User: The target is bacterial acyl carrier protein: MTEYLEKIRNLISDKCGIDKSEITPNSFFEDDLNIGEIELLEILEDLEETFKVDLMAEKENIESVSDLLTVLADKLE

The starting nanobody, numbered sequentially like the target, is: QLQLVESGGGLVQAGGSMRLSCAASRNVANFVRGWHRQAPGKQRELVAKITRRSTDYADSVKGRFTISRDNTKNTVYLQMNSLKVEDTAVYYCAASRPFVDDYYWGQGTQVTVSS

Predicted starting complex, target first:
Amino acid sequence: MTEYLEKIRNLISDKCGIDKSEITPNSFFEDDLNIGEIELLEILEDLEETFKVDLMAEKENIESVSDLLTVLADKLE
Amino acid sequence: QLQLVESGGGLVQAGGSMRLSCAASRNVANFVRGWHRQAPGKQRELVAKITRRSTDYADSVKGRFTISRDNTKNTVYLQMNSLKVEDTAVYYCAASRPFVDDYYWGQGTQVTVSS
């Protein structure tokens, strides 16, 4: 489990009003969390500011929390 | 919910080459993907693995087999060169998501290497 998961859970919960317990690496943004493309892009923008990385280039490959964790971990190491 | 479909297996003579393909039903760019094989009377073993950053091979195939991918087609490949009779097995495509404890398997494709 990466150190980034808790920051991601807090951000998504605060922005989208979703209970943190529902936000797991297994969760798909649209299917499981009802997070659409517009909300996802806003989440990615906030994470880019927080972590100072480019996530927008990978937006087509980010469908789940696991995808986001994988891309973020790769960019930070 | 992910489906993996292997293709490309068959009969080949020792010293020959063969290429396996595995197409996924959804985006797998961030998945750990690989090929396993199971010879008659043996346990299933990892042959090759590919991630976003790396590839890895079983010692028995290193230098002869190459794993590669085309993420625009959600497909992973296994190029098998200098085939030996002991490479005869059912080859399975596998995929898993990082940070998630699940595994997806294809149906398997038979590779038979004759002397």

Expert: All structures and outcomes here are computed predictions rather than measurements, so real binding may differ.

User: Which way does affinity move with leucine in place of the binder's Thr51 in CDR2 and tyrosine in place of Phe99 in CDR3?

Expert: Upward, in the prediction. Leu51 grazes target Thr70, where threonine had no steady contact. Tyr99 keeps an aromatic ring against target Pro25, Leu69 and Thr70, trading Thr2 for Met1. A few contacts elsewhere disappear, and neither substitution can be credited alone. Both enter the working design.

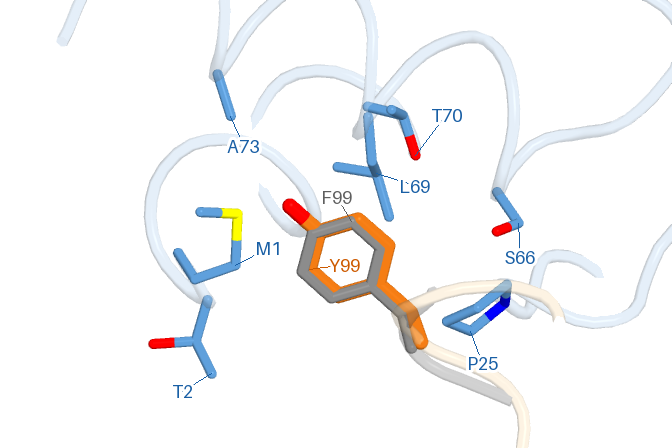
Tyrosine (orange) in place of Phe99 (gray), with target residues including Pro25, Leu69 and Thr70 (blue). In every panel, a dashed line is a polar contact in that particular model; the discussion ignores those that don't recur across predictions.

User: Does histidine in place of Asn30 in CDR1 strengthen binding over the working design?

Expert: No, predicted binding weakens sharply. Asn30 hydrogen-bonds to the backbone of target Asn61 and rests against Asp67 and Thr70. Histidine leaves no reliable pose, perhaps because its ring fits poorly where the small amide sat.

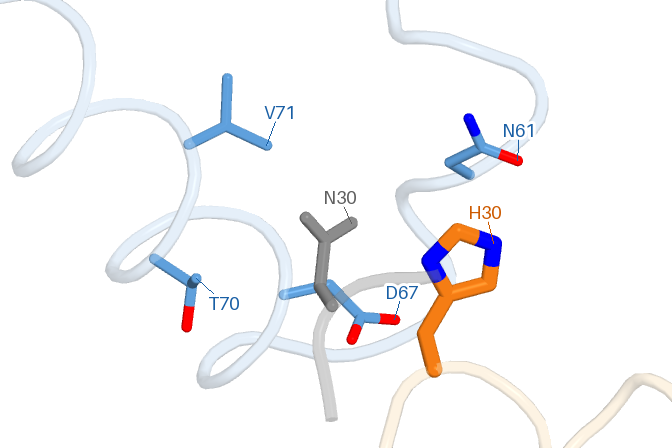
Histidine in place of Asn30, overlaid on the earlier pose beside target Asn61, Asp67 and Thr70.

User: Is the design with tyrosine in place of Val100 in CDR3 a better binder?

Expert: No, it is predicted to be much poorer. Valine sits against target Pro25 and Asn26, whereas this design cannot be placed confidently. The spot may be too tight for a ring.

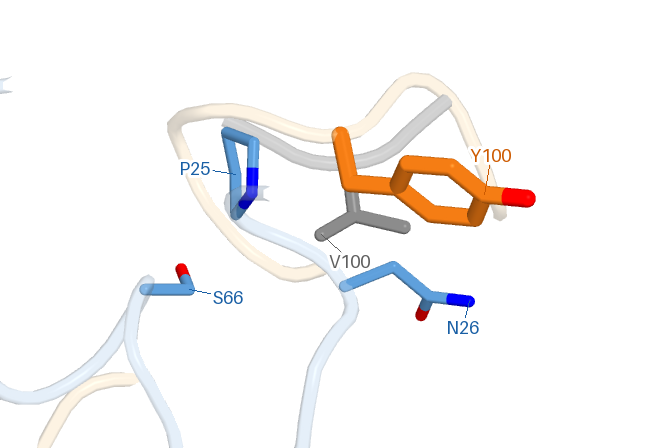
Tyrosine in place of Val100, with target Pro25, Asn26 and Ser66.

User: Where does affinity go with serine in place of both Arg97 and Pro98 in CDR3?

Expert: Steeply downward, by prediction. Arg97 hydrogen-bonds to target Asn26, backbone included, and lies against Phe28 and Ser66, while Pro98 meets target Thr70. The serines yield no dependable pose; lost reach or lost loop stiffness could be responsible.

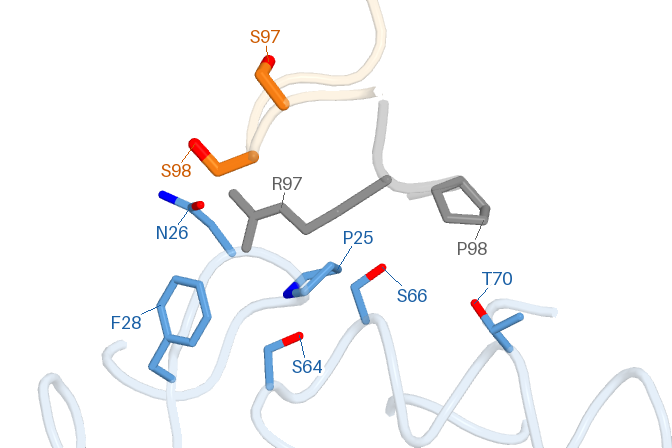
Serines in place of Arg97 and Pro98, overlaid on the earlier pose near target Asn26, Phe28 and Thr70.

User: Do leucine in place of Arg52 in CDR2 and tyrosine in place of Ser96 in CDR3 bring stronger binding?

Expert: No, modelled binding weakens greatly. Leu52 touches target Thr70 and Asp74 but forfeits arginine's salt bridges to Glu58 and Asp74. Binder position 96 has no steady contact either way, and Tyr99 loses target Thr70. Either substitution could contribute.

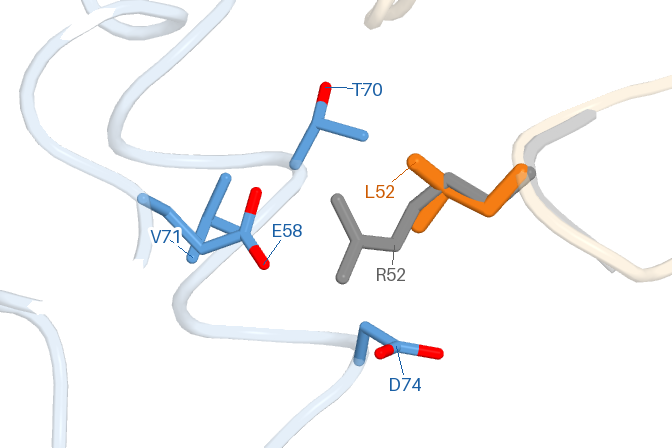
Leucine in place of Arg52, with target Glu58, Thr70 and Asp74.

User: Does tyrosine in place of Phe31 in CDR1 make a better binder?

Expert: Yes, it is predicted to, and it joins the working design. Phenylalanine brushes target Asp67; tyrosine brushes Phe28 too. Its hydroxyl may suit the partly polar surroundings, though such light contacts explain little.

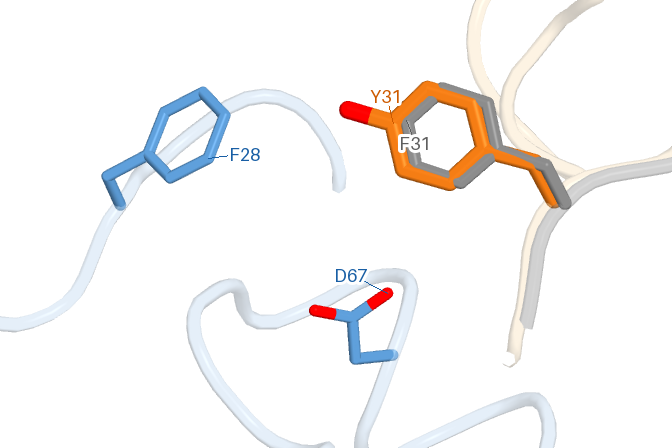
Tyrosine in place of Phe31, with target Phe28 and Asp67.

User: How does affinity shift with tyrosine in place of Asn27 in CDR1?

Expert: Computed affinity falls a long way. Asn27 hydrogen-bonds to target Asn61 and the Glu60 backbone, while tyrosine only skims Asn61. Binder Arg26 and Arg97 also lose packing against target Phe28 and Ser66, respectively. The ring probably cannot reproduce the amide's short-range bonds.

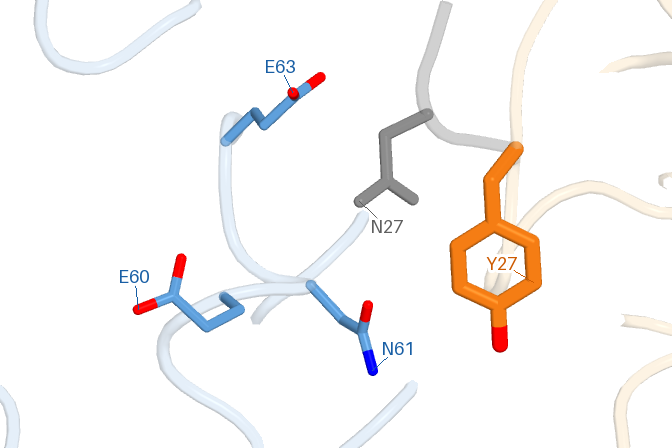
Tyrosine in place of Asn27, with target Glu60, Asn61 and Glu63.

User: Does leucine in place of the binder's Arg52, on its own, strengthen binding?

Expert: No, predicted binding weakens. Leucine again exchanges salt bridges with target Glu58 and Asp74 for packing against Thr70 and Asp74, suggesting that this acidic patch prefers a positive charge.

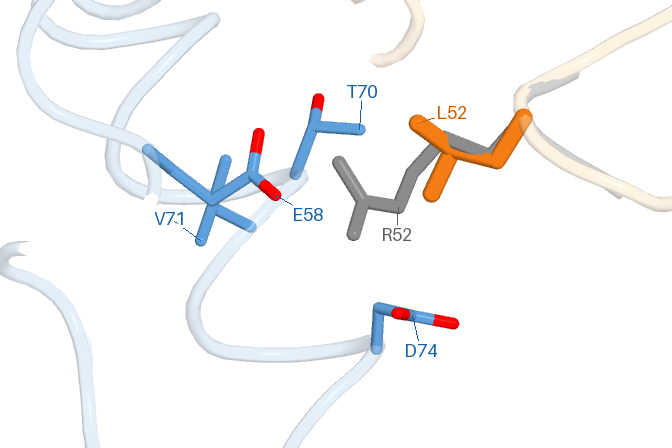
Leucine in place of Arg52, beside target Glu58, Thr70 and Asp74.

User: Is the design with phenylalanine in place of Asp102 in CDR3 a better binder than the working design?

Expert: No, they are predicted to be on par, so Asp102 stays. Aspartate grazes target Asn26, and phenylalanine has no steady contact. Binder Arg97 gains a hydrogen bond to target Ser64 but stops packing against Ser66.

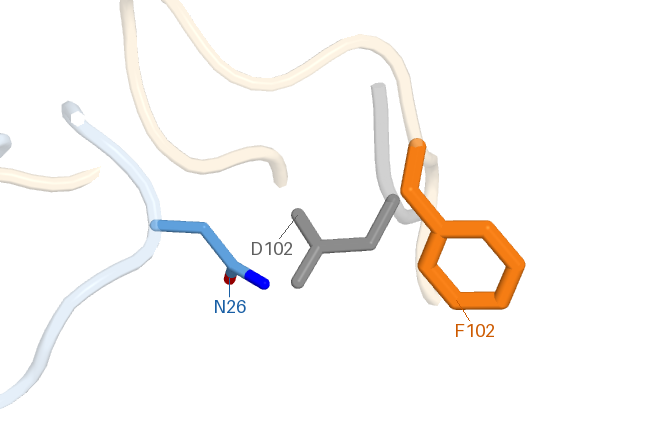
Phenylalanine in place of Asp102, with target Asn26.

User: Which way does affinity move with lysine in place of Arg97 and valine in place of Tyr99 in CDR3?

Expert: Far downward, as modelled, with no trustworthy pose. Lysine keeps the charge but lacks arginine's branched hydrogen-bonding group for target Asn26, and valine offers less surface to target Pro25 and Leu69. Either loss might matter.

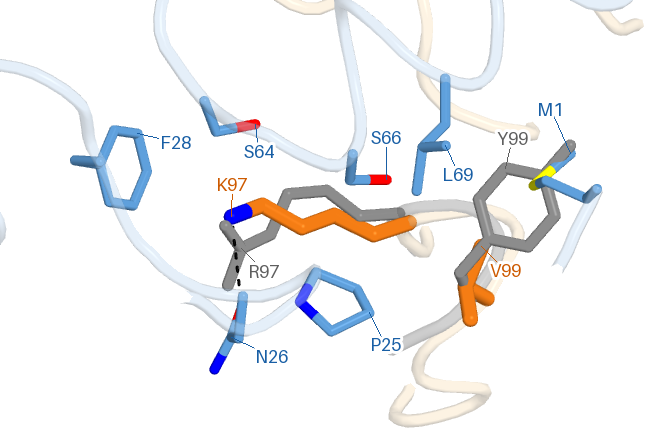
Lysine in place of Arg97 and valine in place of Tyr99, with target Pro25, Asn26, Phe28 and Leu69.

User: Does tryptophan in place of Pro98 in CDR3 tighten binding?

Expert: No, expected binding is much weaker. Proline lightly touches target Ser66 and Thr70, while tryptophan's backbone hydrogen-bonds to Ser66. These contacts do not explain the drop; proline may help shape the loop.

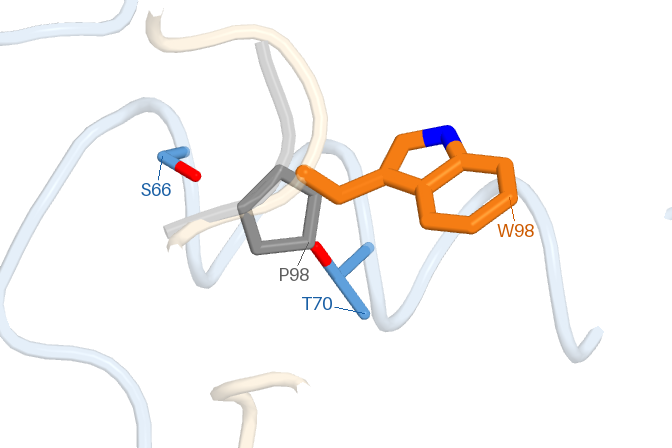
Tryptophan in place of Pro98, with target Ser66 and Thr70.

User: Is the binder better with glutamate in place of its Asp102?

Expert: Yes, it is predicted to bind better, and Glu102 enters the working design. Both acids merely graze target Asn26. Binder Arg97 trades packing against target Ser66 for a hydrogen bond to Ser64, but that also happens with phenylalanine, so the contacts leave the gain unexplained.

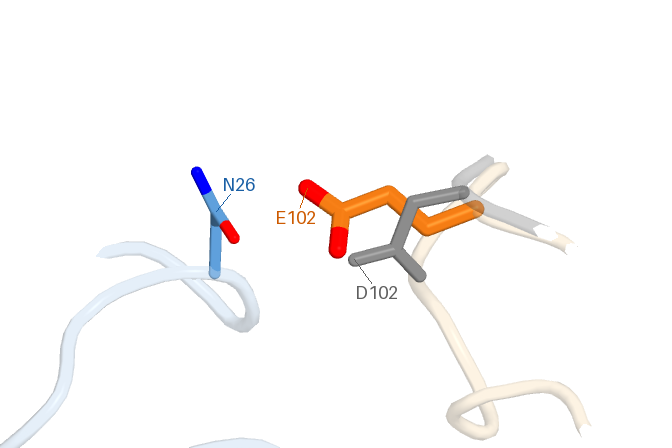
Glutamate in place of Asp102, with target Asn26.

User: Where does affinity go with just serine in place of the binder's Arg97?

Expert: Sharply down, in the prediction. Arginine hydrogen-bonds to target Asn26 and Ser64 and lies against Phe28. Serine gives no reliable pose and is probably too short to span them.

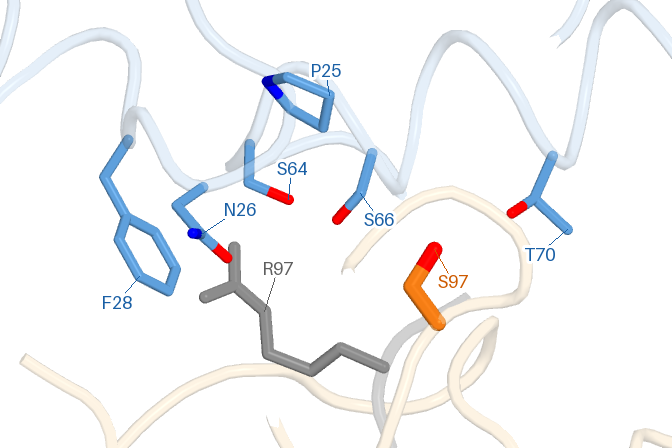
Serine in place of Arg97, with target Asn26, Phe28 and Ser64.

User: Does asparagine in place of that same Arg97 give stronger binding?

Expert: No, computed binding is far weaker, and the pose is uncertain. An amide can form hydrogen bonds, but apparently cannot stand in for arginine's long, charged side chain at target Asn26 and Ser64.

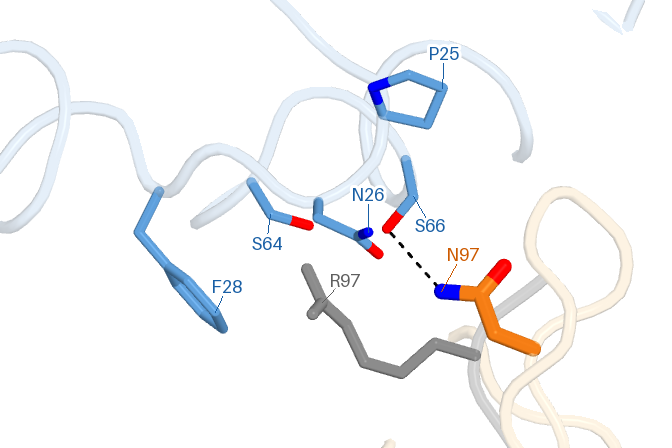
Asparagine in place of Arg97, with target Asn26, Phe28 and Ser64.

User: Does serine in place of Tyr31 in CDR1 make a better binder?

Expert: No, a much poorer one is predicted, without a convincing pose. Tyrosine only brushes target Phe28 and Asp67, so its ring may instead support the binder's loops, as a hydroxyl alone could not.

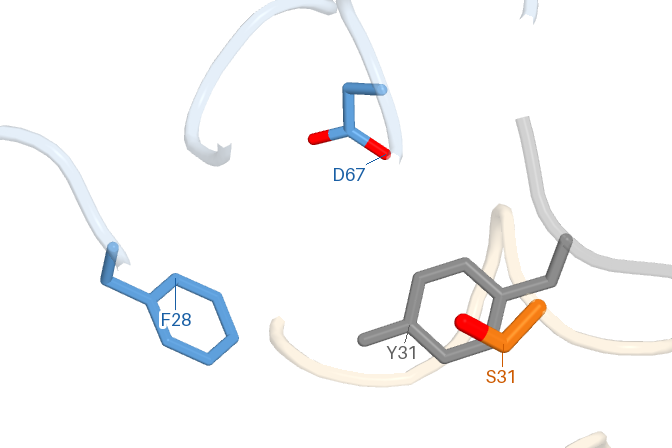
Serine in place of Tyr31, overlaid on the earlier pose near target Phe28 and Asp67.

User: How does affinity move with leucine in place of Arg52, now that the binder carries Glu102?

Expert: Downward again, by prediction. Arginine sits near the like charge of target Lys75, but contacts Val71 and forms salt bridges with Glu58 and Asp74. Leucine's packing against target Thr70 and Asp74 seems insufficient compensation.

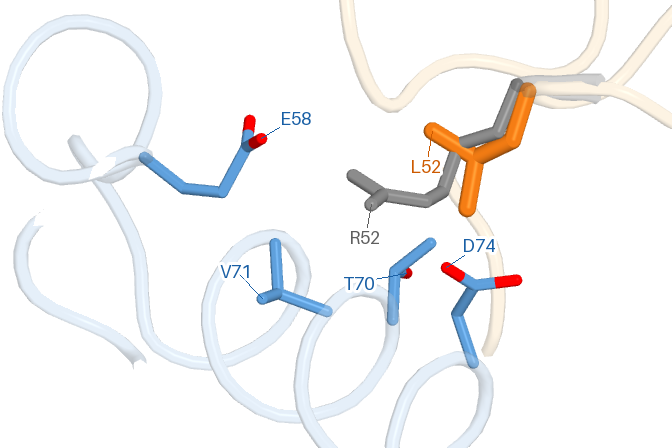
Leucine in place of Arg52, with target Glu58, Thr70, Val71 and Asp74.

User: Do tyrosine in place of Arg26 in CDR1 and leucine in place of Arg97 in CDR3 strengthen binding?

Expert: No, modelled binding drops heavily, and no dependable pose emerges. Both arginines lie against target Phe28, and leucine's side chain cannot hydrogen-bond to target Asn26 or Ser64. Losing Arg97 could suffice, so the effect of Tyr26 is unknown.

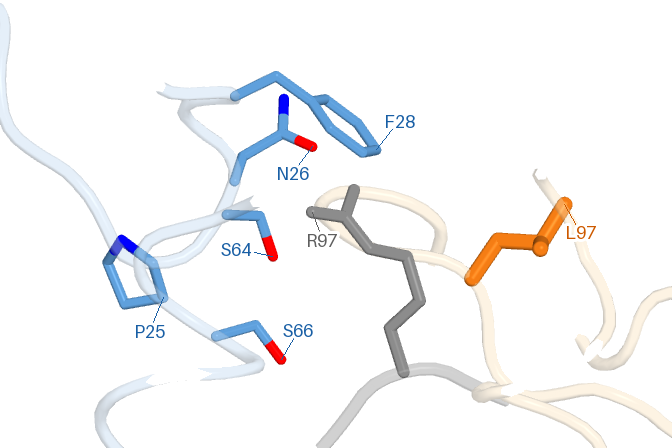
Leucine in place of Arg97, overlaid on the earlier pose near target Asn26, Phe28 and Ser64.

User: Which design is best overall?

Expert: The one carrying Tyr31, Leu51, Tyr99 and Glu102, which has a confidently modelled interface and is predicted to bind far better than the start: QLQLVESGGGLVQAGGSMRLSCAASRNVANYVRGWHRQAPGKQRELVAKILRRSTDYADSVKGRFTISRDNTKNTVYLQMNSLKVEDTAVYYCAASRPYVDEYYWGQGTQVTVSS

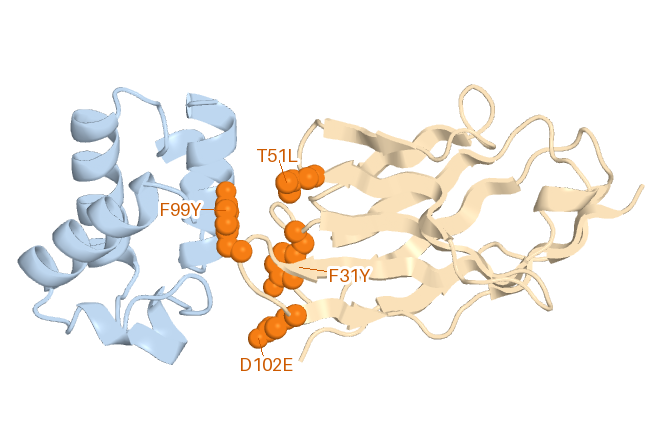
The final complex, with the target pale blue, the binder pale orange and the changed side chains as orange spheres.

User: What does this target want from a binder?

Expert: The predictions favor arginine at binder position 97, reaching target Asn26, Phe28 and Ser64, and at 52, pairing with target Glu58 and Asp74. They favor small amides at binder positions 27 and 30 for hydrogen bonds around target Glu60 and Asn61.

In CDR3, they prefer proline at 98, compact valine at 100 and an aromatic ring at 99 against target Pro25 and Leu69, although Tyr99's benefit is not separated from that of Leu51, which ends up against target Thr70. At the binder's edge, Tyr31 and Glu102 help for less clear reasons.

They argue against replacing the binder's Arg97, removing the charge at 52, shrinking 31 to serine, or putting aromatic rings at 27, 30, 98 or 100.